# Tuning an antibody Fv against a TOG array regulator

The target was TOG array regulator of axonemal microtubules protein 2-like, from Passeriformes, possibly a single domain of it: MKEFSHQWSQLSGQALLDVAECIAELVEWVYARSPEVVQRYALPVLWSFLDNKALPVRSANIRTVATKLALALYEAMGNKLKKCAASKPPHMRENLSNILYC

The starting Fv, numbered sequentially along each chain: VH: QVQLVQSGGEVKKPGASVKVSCKASGYTFTDYAISWVRQAPGQGLEWMGWINTYNGNTNYEQKFQGRVTMTTDTSTGTAYMELRSLTSDDTAVYYCARGQPGDDKSRPPSDMDVWGQGTTVTVSS VL: DIQLTQSPDSLAVSLGERATINCKSSQSLLDDFLEENLLAWYQQKPGQPPKLLIYWASYRESGVPDRFSGSGSGTDFTLTISSLQAEDVAVYYCQQHFKTPTTFGGGTKVDIK

The predicted pose of the binder on its target:
């Protein structure tokens, strides 16, 4: 997890989607043991997806992976995820809200 | 155990400066912002500003702009607040507290879930 | 800047009785995207730092007794201690973190009658 998550800013295309899906599958287990690992390595991946202002109109595959990751993080972190998002730009907060409340 | 441990109390003369340290332990220092809050004897809480521990950016309350400097040493997980040109009005207990980082425009740090024990600064002539 | 006005400045309440503290904001503290009010309540006992009790107006911080509850939305908020205990003698502060600069209410001192 750490090696892939550490380099997420250099990933694109299918590799980023694969990393994000892997993170989503592991996040609940990792958060229970090491919350700081999730916050340090998983959240930046989520923010990368949410920062895309065209996310609502992107391909269904990209939206599906972003949704899976966000819901997995919310299941593990609860309000802590929303606290971390509170300082993000409006478009990122809007994208997150659309995922969590849809 | 998550905690913030501050430097000891100080007695200063008007015109001097004071630098208070705040040592974080039990968590990843760069994940949380540090705010500084002071409390004059018998008075309420007064927010002074915050520092983003990841990038070093600061936001100071207007009252302290030009007199306060907030810094960090990420290698030791320590935040510092320096207040210059002290007057008797600066006699207070100074607290550091952590919260989720704000932004550098409009959103301050979140609620403060961990506080230091406080540092008493007395300014007398 | 957002001003927070607490009332009363002080109150005395018999052990086991209800204490009610109000906080009024000059502007709405509701974040429309998060759908949460960005207001916190702190307890400060003599000689101690403040301690977080309630975040986002109504959520109890971990380890806080359930006799503490927060309510309200927008501009009007309330902290309630349902059955006052001896260890609850303190000053209580509200804080908004909706807009820079973050601000505190003036405090409400709670004593046992």
């Amino acid at each position: 997890m750490k090696e892939f998550s550490h380099q997420w800013s250099q990933l694109s295309g299918q590799a980023l989607l694969d990393v994000a899906e892997c993170i989503a599958e592991l996040v609940e287990w990792v958060y229970a043991r090491s919350p700081e690992v999730v916050q340090r390595y998983a959240l930046p991946v989520l923010w990368s997806f949410l920062d895309n202002k065209a996310l609502p109109v992107r391909s269904a595959n990209i939206r599906t992976v972003a949704t899976k990751l966000a819901l997995a993080l919310y299941e593990a972190m609860g309000n802590k995820l929303k606290k971390c998002a509170a300082s993000k730009p409006p478009h990122m907060r809007e994208n997150l809200s659309n995922i969590l409340y849809c | 155990q998550v905690q913030l441990v501050q430097s000891g109390g100080e007695v200063k003369k008007p015109g001097a400066s004071v630098k208070v340290s705040c040592k974080a332990s039990g968590y990843t220092f760069t994940d949380y912002a540090i705010s500084w809050v002071r409390q004059a004897p018998g008075q309420g809480l007064e927010w002074m500003g915050w520092i983003n521990t990841y990038n070093g950016n600061t936001n100071y309350e207007q009252k302290f702009q030009g007199r306060v400097t907030m810094t960090t040493d990420t290698s030791t997980g320590t935040a510092y607040m320096e207040l210059r040109s002290l007057t008797s009005d600066d006699t207070a207990v100074y607290y550091c507290a952590r919260g989720q980082p704000g932004d550098d425009k409009s959103r301050p740090p979140s609620d403060m879930d961990v506080w230091g024990q406080g540092t008493t600064v007395t300014v007398s002539s | 800047d957002i001003q927070l006005t607490q009332s009363p400045d002080s109150l005395a309440v018999s052990l086991g009785e209800r204490a009610t503290i109000n906080c009024k904001s000059s502007q709405s503290l509701l974040d429309d995207f998060l759908e949460e009010n960005l207001l916190a309540w702190y307890q400060q006992k003599p000689g101690q730092p403040p301690k977080l009790l309630i975040y986002w107006a109504s959520y109890r911080e971990s380890g806080v007794p359930d006799r503490f509850s927060g309510s309200g939305s927008g501009t009007d908020f309330t902290l309630t201690i349902s059955s006052l205990q001896a260890e609850d003698v303190a000053v209580y502060y509200c804080q908004q973190h909706f807009k820079t600069p973050t601000t505190f209410g003036g405090g409400t001192k709670v004593d046992i009658k």

All structures and effects described here were predicted by computation and judged at the interface, not measured.

## 1. VL F33→H

VL F33, in CDR-L1, lay against target P90, R93 and E94, its backbone hydrogen-bonded to S97. With histidine there, the mutant ranked lower than the starting design, which remained the reference. It could not be placed reliably, so contacts offered no explanation.

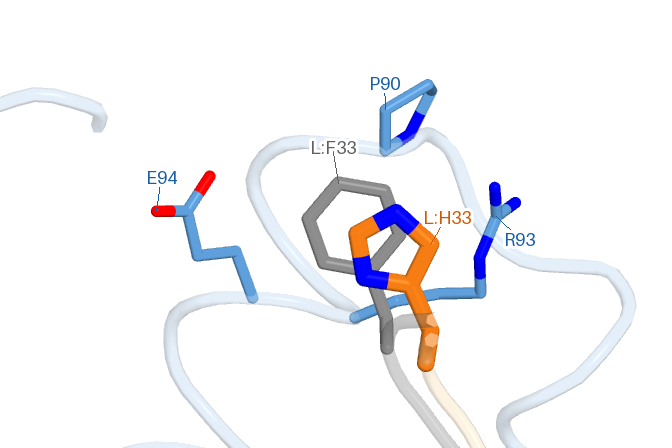
VL F33→H beside target P90, R93 and E94, with the old side chain gray, the new one orange and target residues blue. Only one of the repeated predictions is pictured each time, with dashes for its possible hydrogen bonds; the text follows the consensus of the predictions, so the two can differ.

## 2. VH P101→I + G102→P

In CDR-H3, P101 made a backbone hydrogen bond to target S87, which G102 only grazed. The predicted effect was negative. The binding mode became uncertain, perhaps because shifting the proline and removing a flexible glycine reshaped the loop.

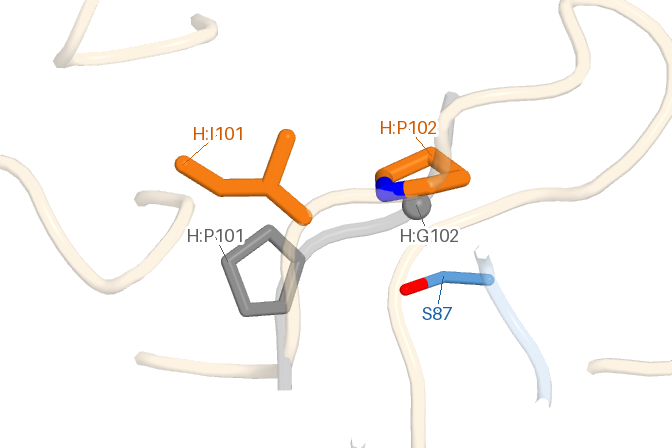
VH P101→I + G102→P near target S87.

## 3. VL F33→Y + E36→D

VL F33 covered target P90, R93 and E94, while VL E36 leaned on target K82 and formed a salt bridge with it. The ranking hardly moved. Tyrosine preserved the ring's contacts, the shorter aspartate kept the bridge without the packing, and VL L34 gained a backbone hydrogen bond to target Y101. Ring and charge apparently sufficed, but neither change was kept.

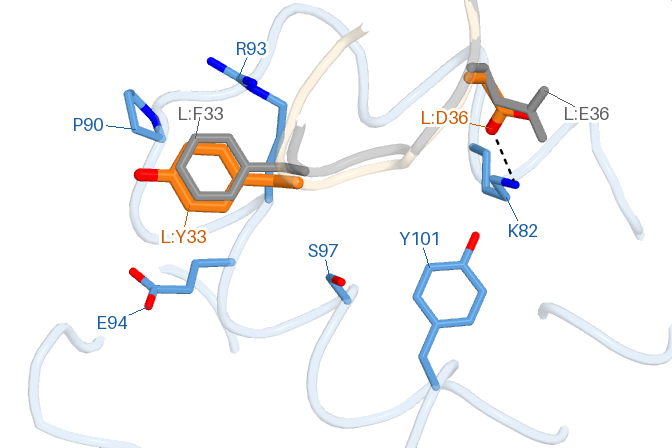
VL F33→Y + E36→D with target K82, P90, R93, E94, S97 and Y101.

## 4. VL F33→V + Y59→D

This mutant replaced the same ring together with Y59 of CDR-L2, which brushed target N79. The result was a large predicted loss, and no dependable complex emerged. Valine may have been too small to cover the patch around target P90, though the aspartate could share the blame.

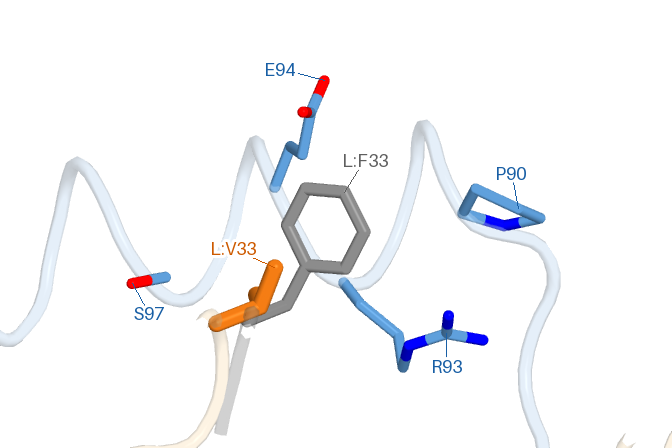
VL F33→V against target P90, R93, E94 and S97.

## 5. VL L38→F

L38, in CDR-L1, had no consistent contact with the target. Phenylalanine ranked higher, and this mutant became the reference. The ring rested on target A86, suggesting that the larger side chain reached a small nonpolar surface that leucine had missed.

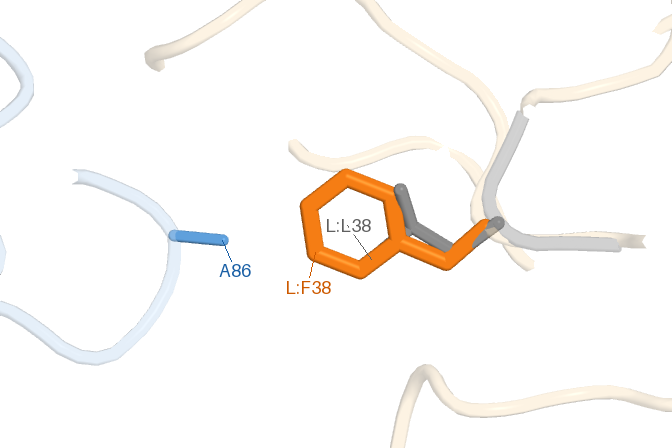
VL L38→F beside target A86.

## 6. VH P108→A

P108 sat in CDR-H3 without a stable partner on the target. Its replacement was expected to hurt. Alanine found no partner either, so contacts did not explain the loss; proline may have braced the loop next to VH R107.

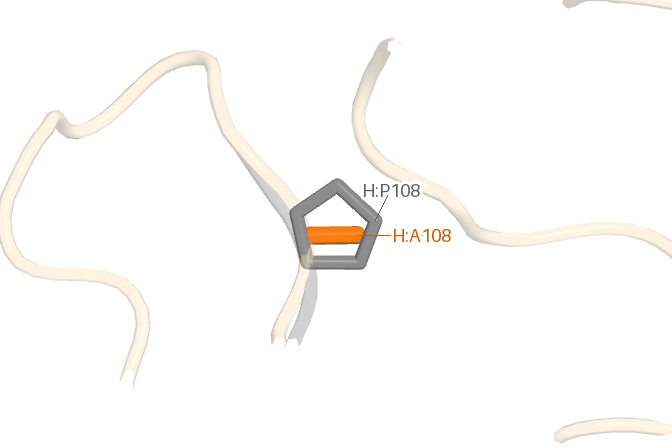
VH P108→A, with no target residue near enough to draw.

## 7. VL F33→H

Histidine again replaced the ring lying on target P90, R93 and E94, now with VL F38 present. This time the predicted effect was neutral, and phenylalanine stayed. Histidine lay against target P90 and R93, hydrogen-bonded to E94 and retained the backbone bond to S97. The added support from VL F38 may have made a more polar ring tolerable.

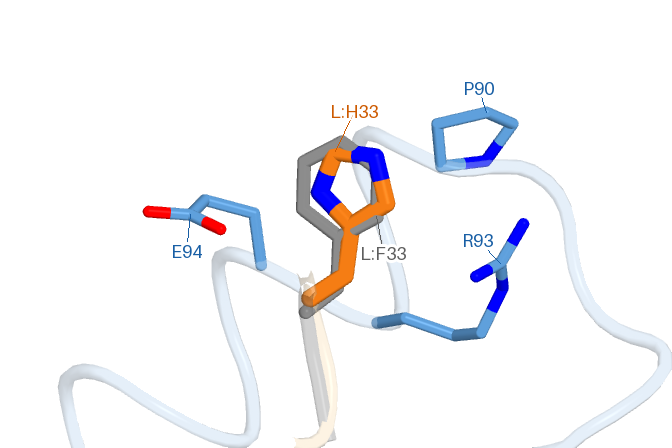
VL F33→H with target P90, R93 and E94.

## 8. VH R107→E + D111→E

VH R107 hydrogen-bonded to the backbone of target A86 and lay along S87, close to the similarly charged R93. VH D111, also in CDR-H3, formed a salt bridge with target K83. The mutant ranked far lower and had no trustworthy placement. Glutamate cannot donate arginine's hydrogen bond, which may have outweighed any relief of repulsion, but the two changes were not separated.

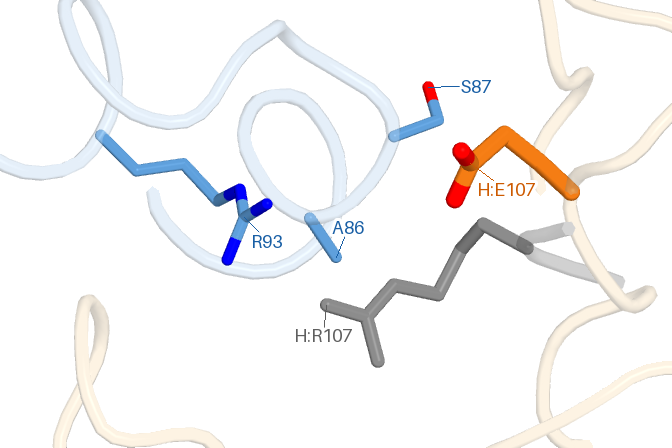
VH R107→E laid onto the reference pose, with target A86, S87 and R93.

## 9. VL D32→I + E35→R

Neither of these CDR-L1 acids engaged the target consistently. Replacing them brought a predicted gain, and both changes entered the reference. VL R35 settled against target Y101, VL I32 found no lasting contact, and VL L34 gained a backbone hydrogen bond to target K82. Arginine suits an aromatic neighbor, although the isoleucine or the loop's reduced negative charge could also have contributed.

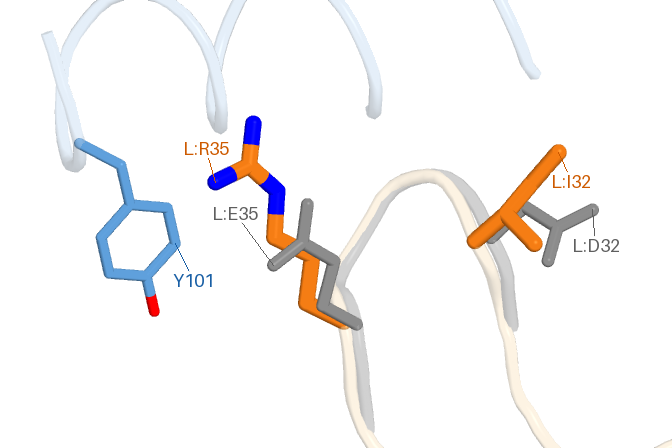
VL D32→I + E35→R with target Y101.

## 10. VH G102→E

G102, in CDR-H3, only skimmed target S87. Glutamate had a negative predicted effect. It pressed against S87, and VH D103 gained a salt bridge to target K88, but VH R107 lost its packing against target S87 and VL Y55 its packing against target N79. The new contacts seemingly came at the expense of a better overall fit.

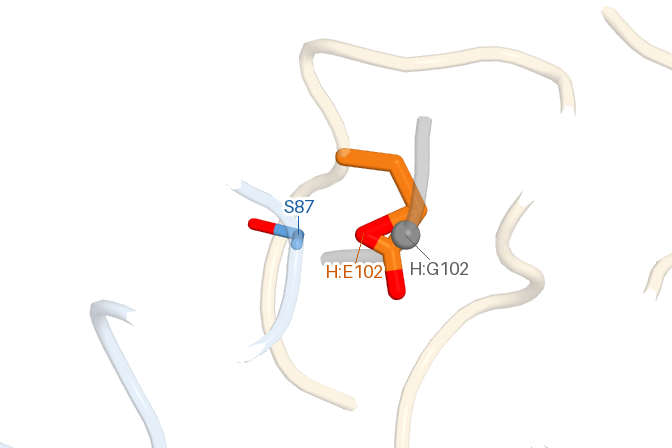
VH G102→E beside target S87.

## 11. VL W56→R

W56, in CDR-L2, spread across target N79, K82 and K83. Arginine was expected to hurt badly. The complex could not be modelled with confidence; probably a broad packing surface was lost, and a positive charge was unwelcome beside two lysines.

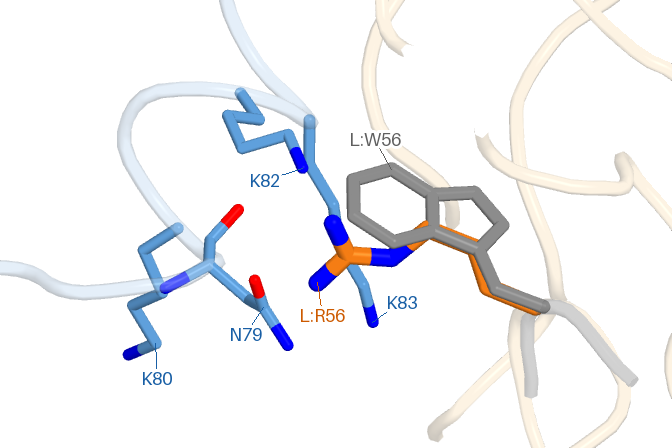
VL W56→R laid onto the reference pose, with target N79, K80, K82 and K83.

## 12. VH K105→T + VL Y59→H

VH K105, in CDR-H3, had no regular partner, while VL Y59 by now rested on target N79. The mutant ranked level with the reference and was set aside. Histidine hydrogen-bonded to N79, threonine stayed unengaged, and VL L34 lost its backbone bond to target K82, plausibly an even trade.

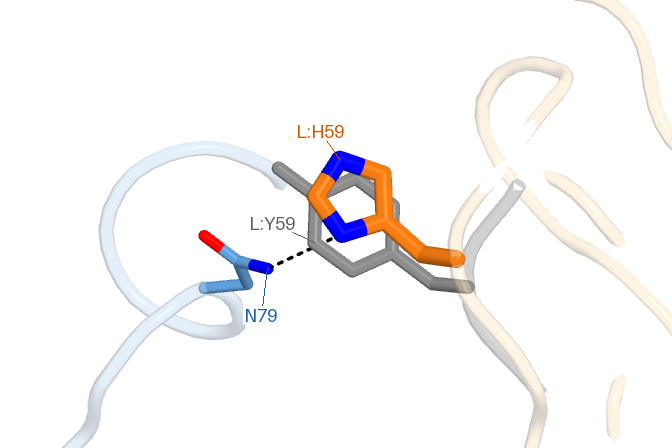
VL Y59→H beside target N79.

## 13. VH D31→Y

VH D31, in CDR-H1, had initially formed a salt bridge with target R40, but now only brushed target E36, Q39 and R40. Tyrosine brought neither a predicted gain nor a loss and was not retained. Its ring lay against R40, so extra packing at this edge seemed to matter little.

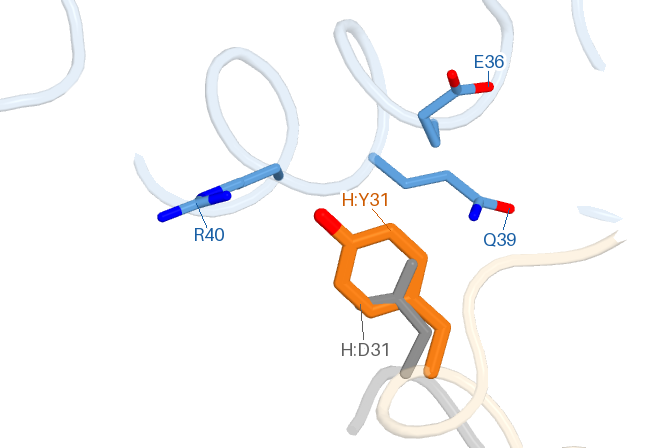
VH D31→Y with target E36, Q39 and R40.

## 14. VL Y55→L

The framework residue Y55 hydrogen-bonded to target N79 and sat against both N79 and K83. Leucine left the ranking essentially unchanged, and tyrosine stayed. The new side chain scarcely reached K83, and VL Y59 lost its packing against N79. Those contacts were apparently dispensable.

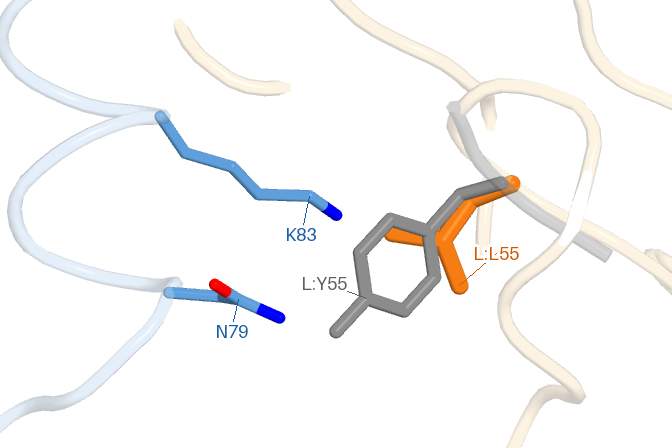
VL Y55→L with target N79 and K83.

## 15. VH Y32→L + P101→G

VH Y32, in CDR-H1, now made only glancing contact with target K80, while VH P101 held its backbone bond to target S87. The predicted effect was negligible, and the reference stood. Leucine had no persistent contact and glycine merely grazed S87. That bond therefore looked expendable, hinting that mutant 2 had suffered from bulk or loop geometry.

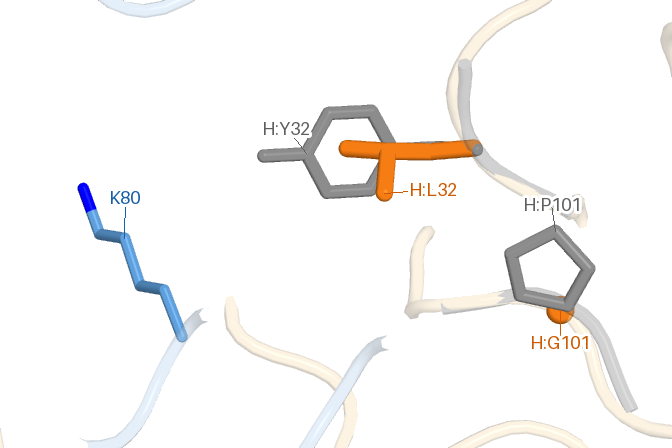
VH Y32→L + P101→G with target K80.

## 16. VL W56→D

Aspartate replaced the tryptophan spanning target N79, K82 and K83. A large predicted loss followed. The acid hardly reached K83, and VL Y55 lost both its hydrogen bond and its packing with target N79. Since either charge fared badly here, the broad indole surface was probably what counted.

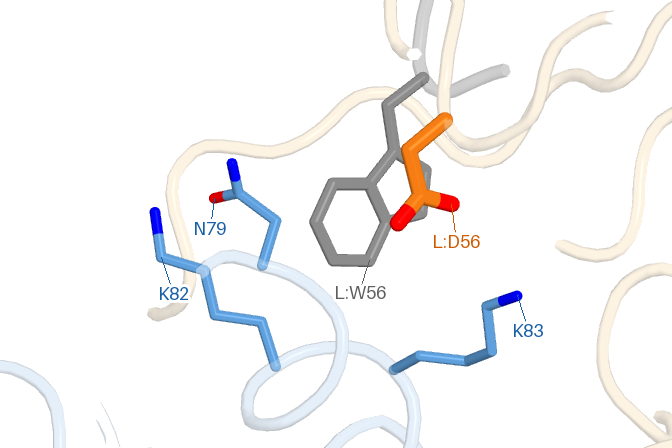
VL W56→D with target N79, K82 and K83.

## 17. VL L34→P + Y55→F

VL L34 nestled against target A85, A86 and R93, its backbone bonded to K82, while VL Y55 contacted target N79 and K83. The mutant ranked far lower, and its position on the target was unresolved. Because leucine had been tolerated at VL 55, proline was the likelier cause: it restricts the backbone and removes an amide hydrogen. It was not tested alone, however.

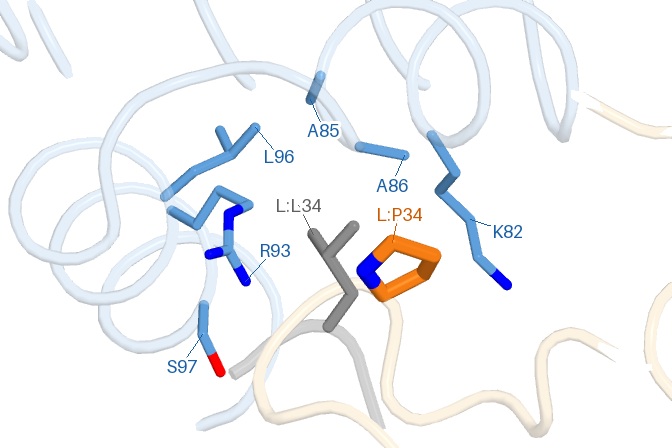
VL L34→P among target K82, A85, A86, R93, L96 and S97.

## The final design and what the target favored

The best design was mutant 9, carrying VL D32→I + E35→R + L38→F. It ranked far higher than the start, with a moderately confident predicted interface.

Its sequence: VH: QVQLVQSGGEVKKPGASVKVSCKASGYTFTDYAISWVRQAPGQGLEWMGWINTYNGNTNYEQKFQGRVTMTTDTSTGTAYMELRSLTSDDTAVYYCARGQPGDDKSRPPSDMDVWGQGTTVTVSS VL: DIQLTQSPDSLAVSLGERATINCKSSQSLLDIFLRENFLAWYQQKPGQPPKLLIYWASYRESGVPDRFSGSGSGTDFTLTISSLQAEDVAVYYCQQHFKTPTTFGGGTKVDIK

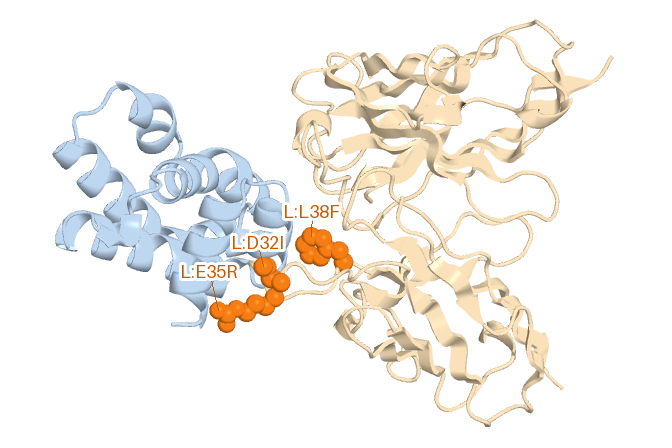
The final complex, with the target pale blue, the binder pale orange and side chains that differ from the start as orange spheres.

The predictions favored broad VL side chains laid across the target's helices: tryptophan at VL 56 over target N79, K82 and K83, and a ring at VL 33 over target P90, R93 and E94. Phenylalanine or tyrosine served at VL 33, histidine only once VL F38 was present. They also favored nonpolar VL L34 and F38 around target A86, and the pairing of VL I32 with R35, the latter against target Y101.

Acids at VL 31, VL 36 and VH 111 met target R93, K82 and K83 respectively, while VH R107 bonded to the backbone of target A86, though none was changed alone. VH 31 and 32 and VL 55 and 59 tolerated some substitution without benefit.

The predictions argued against replacing VL W56 with a charged residue, removing VH P108 or putting glutamate at VH 102. Less directly, paired changes warned against new prolines in the contacting loops, a small side chain at VL 33 and charge reversal at VH 107.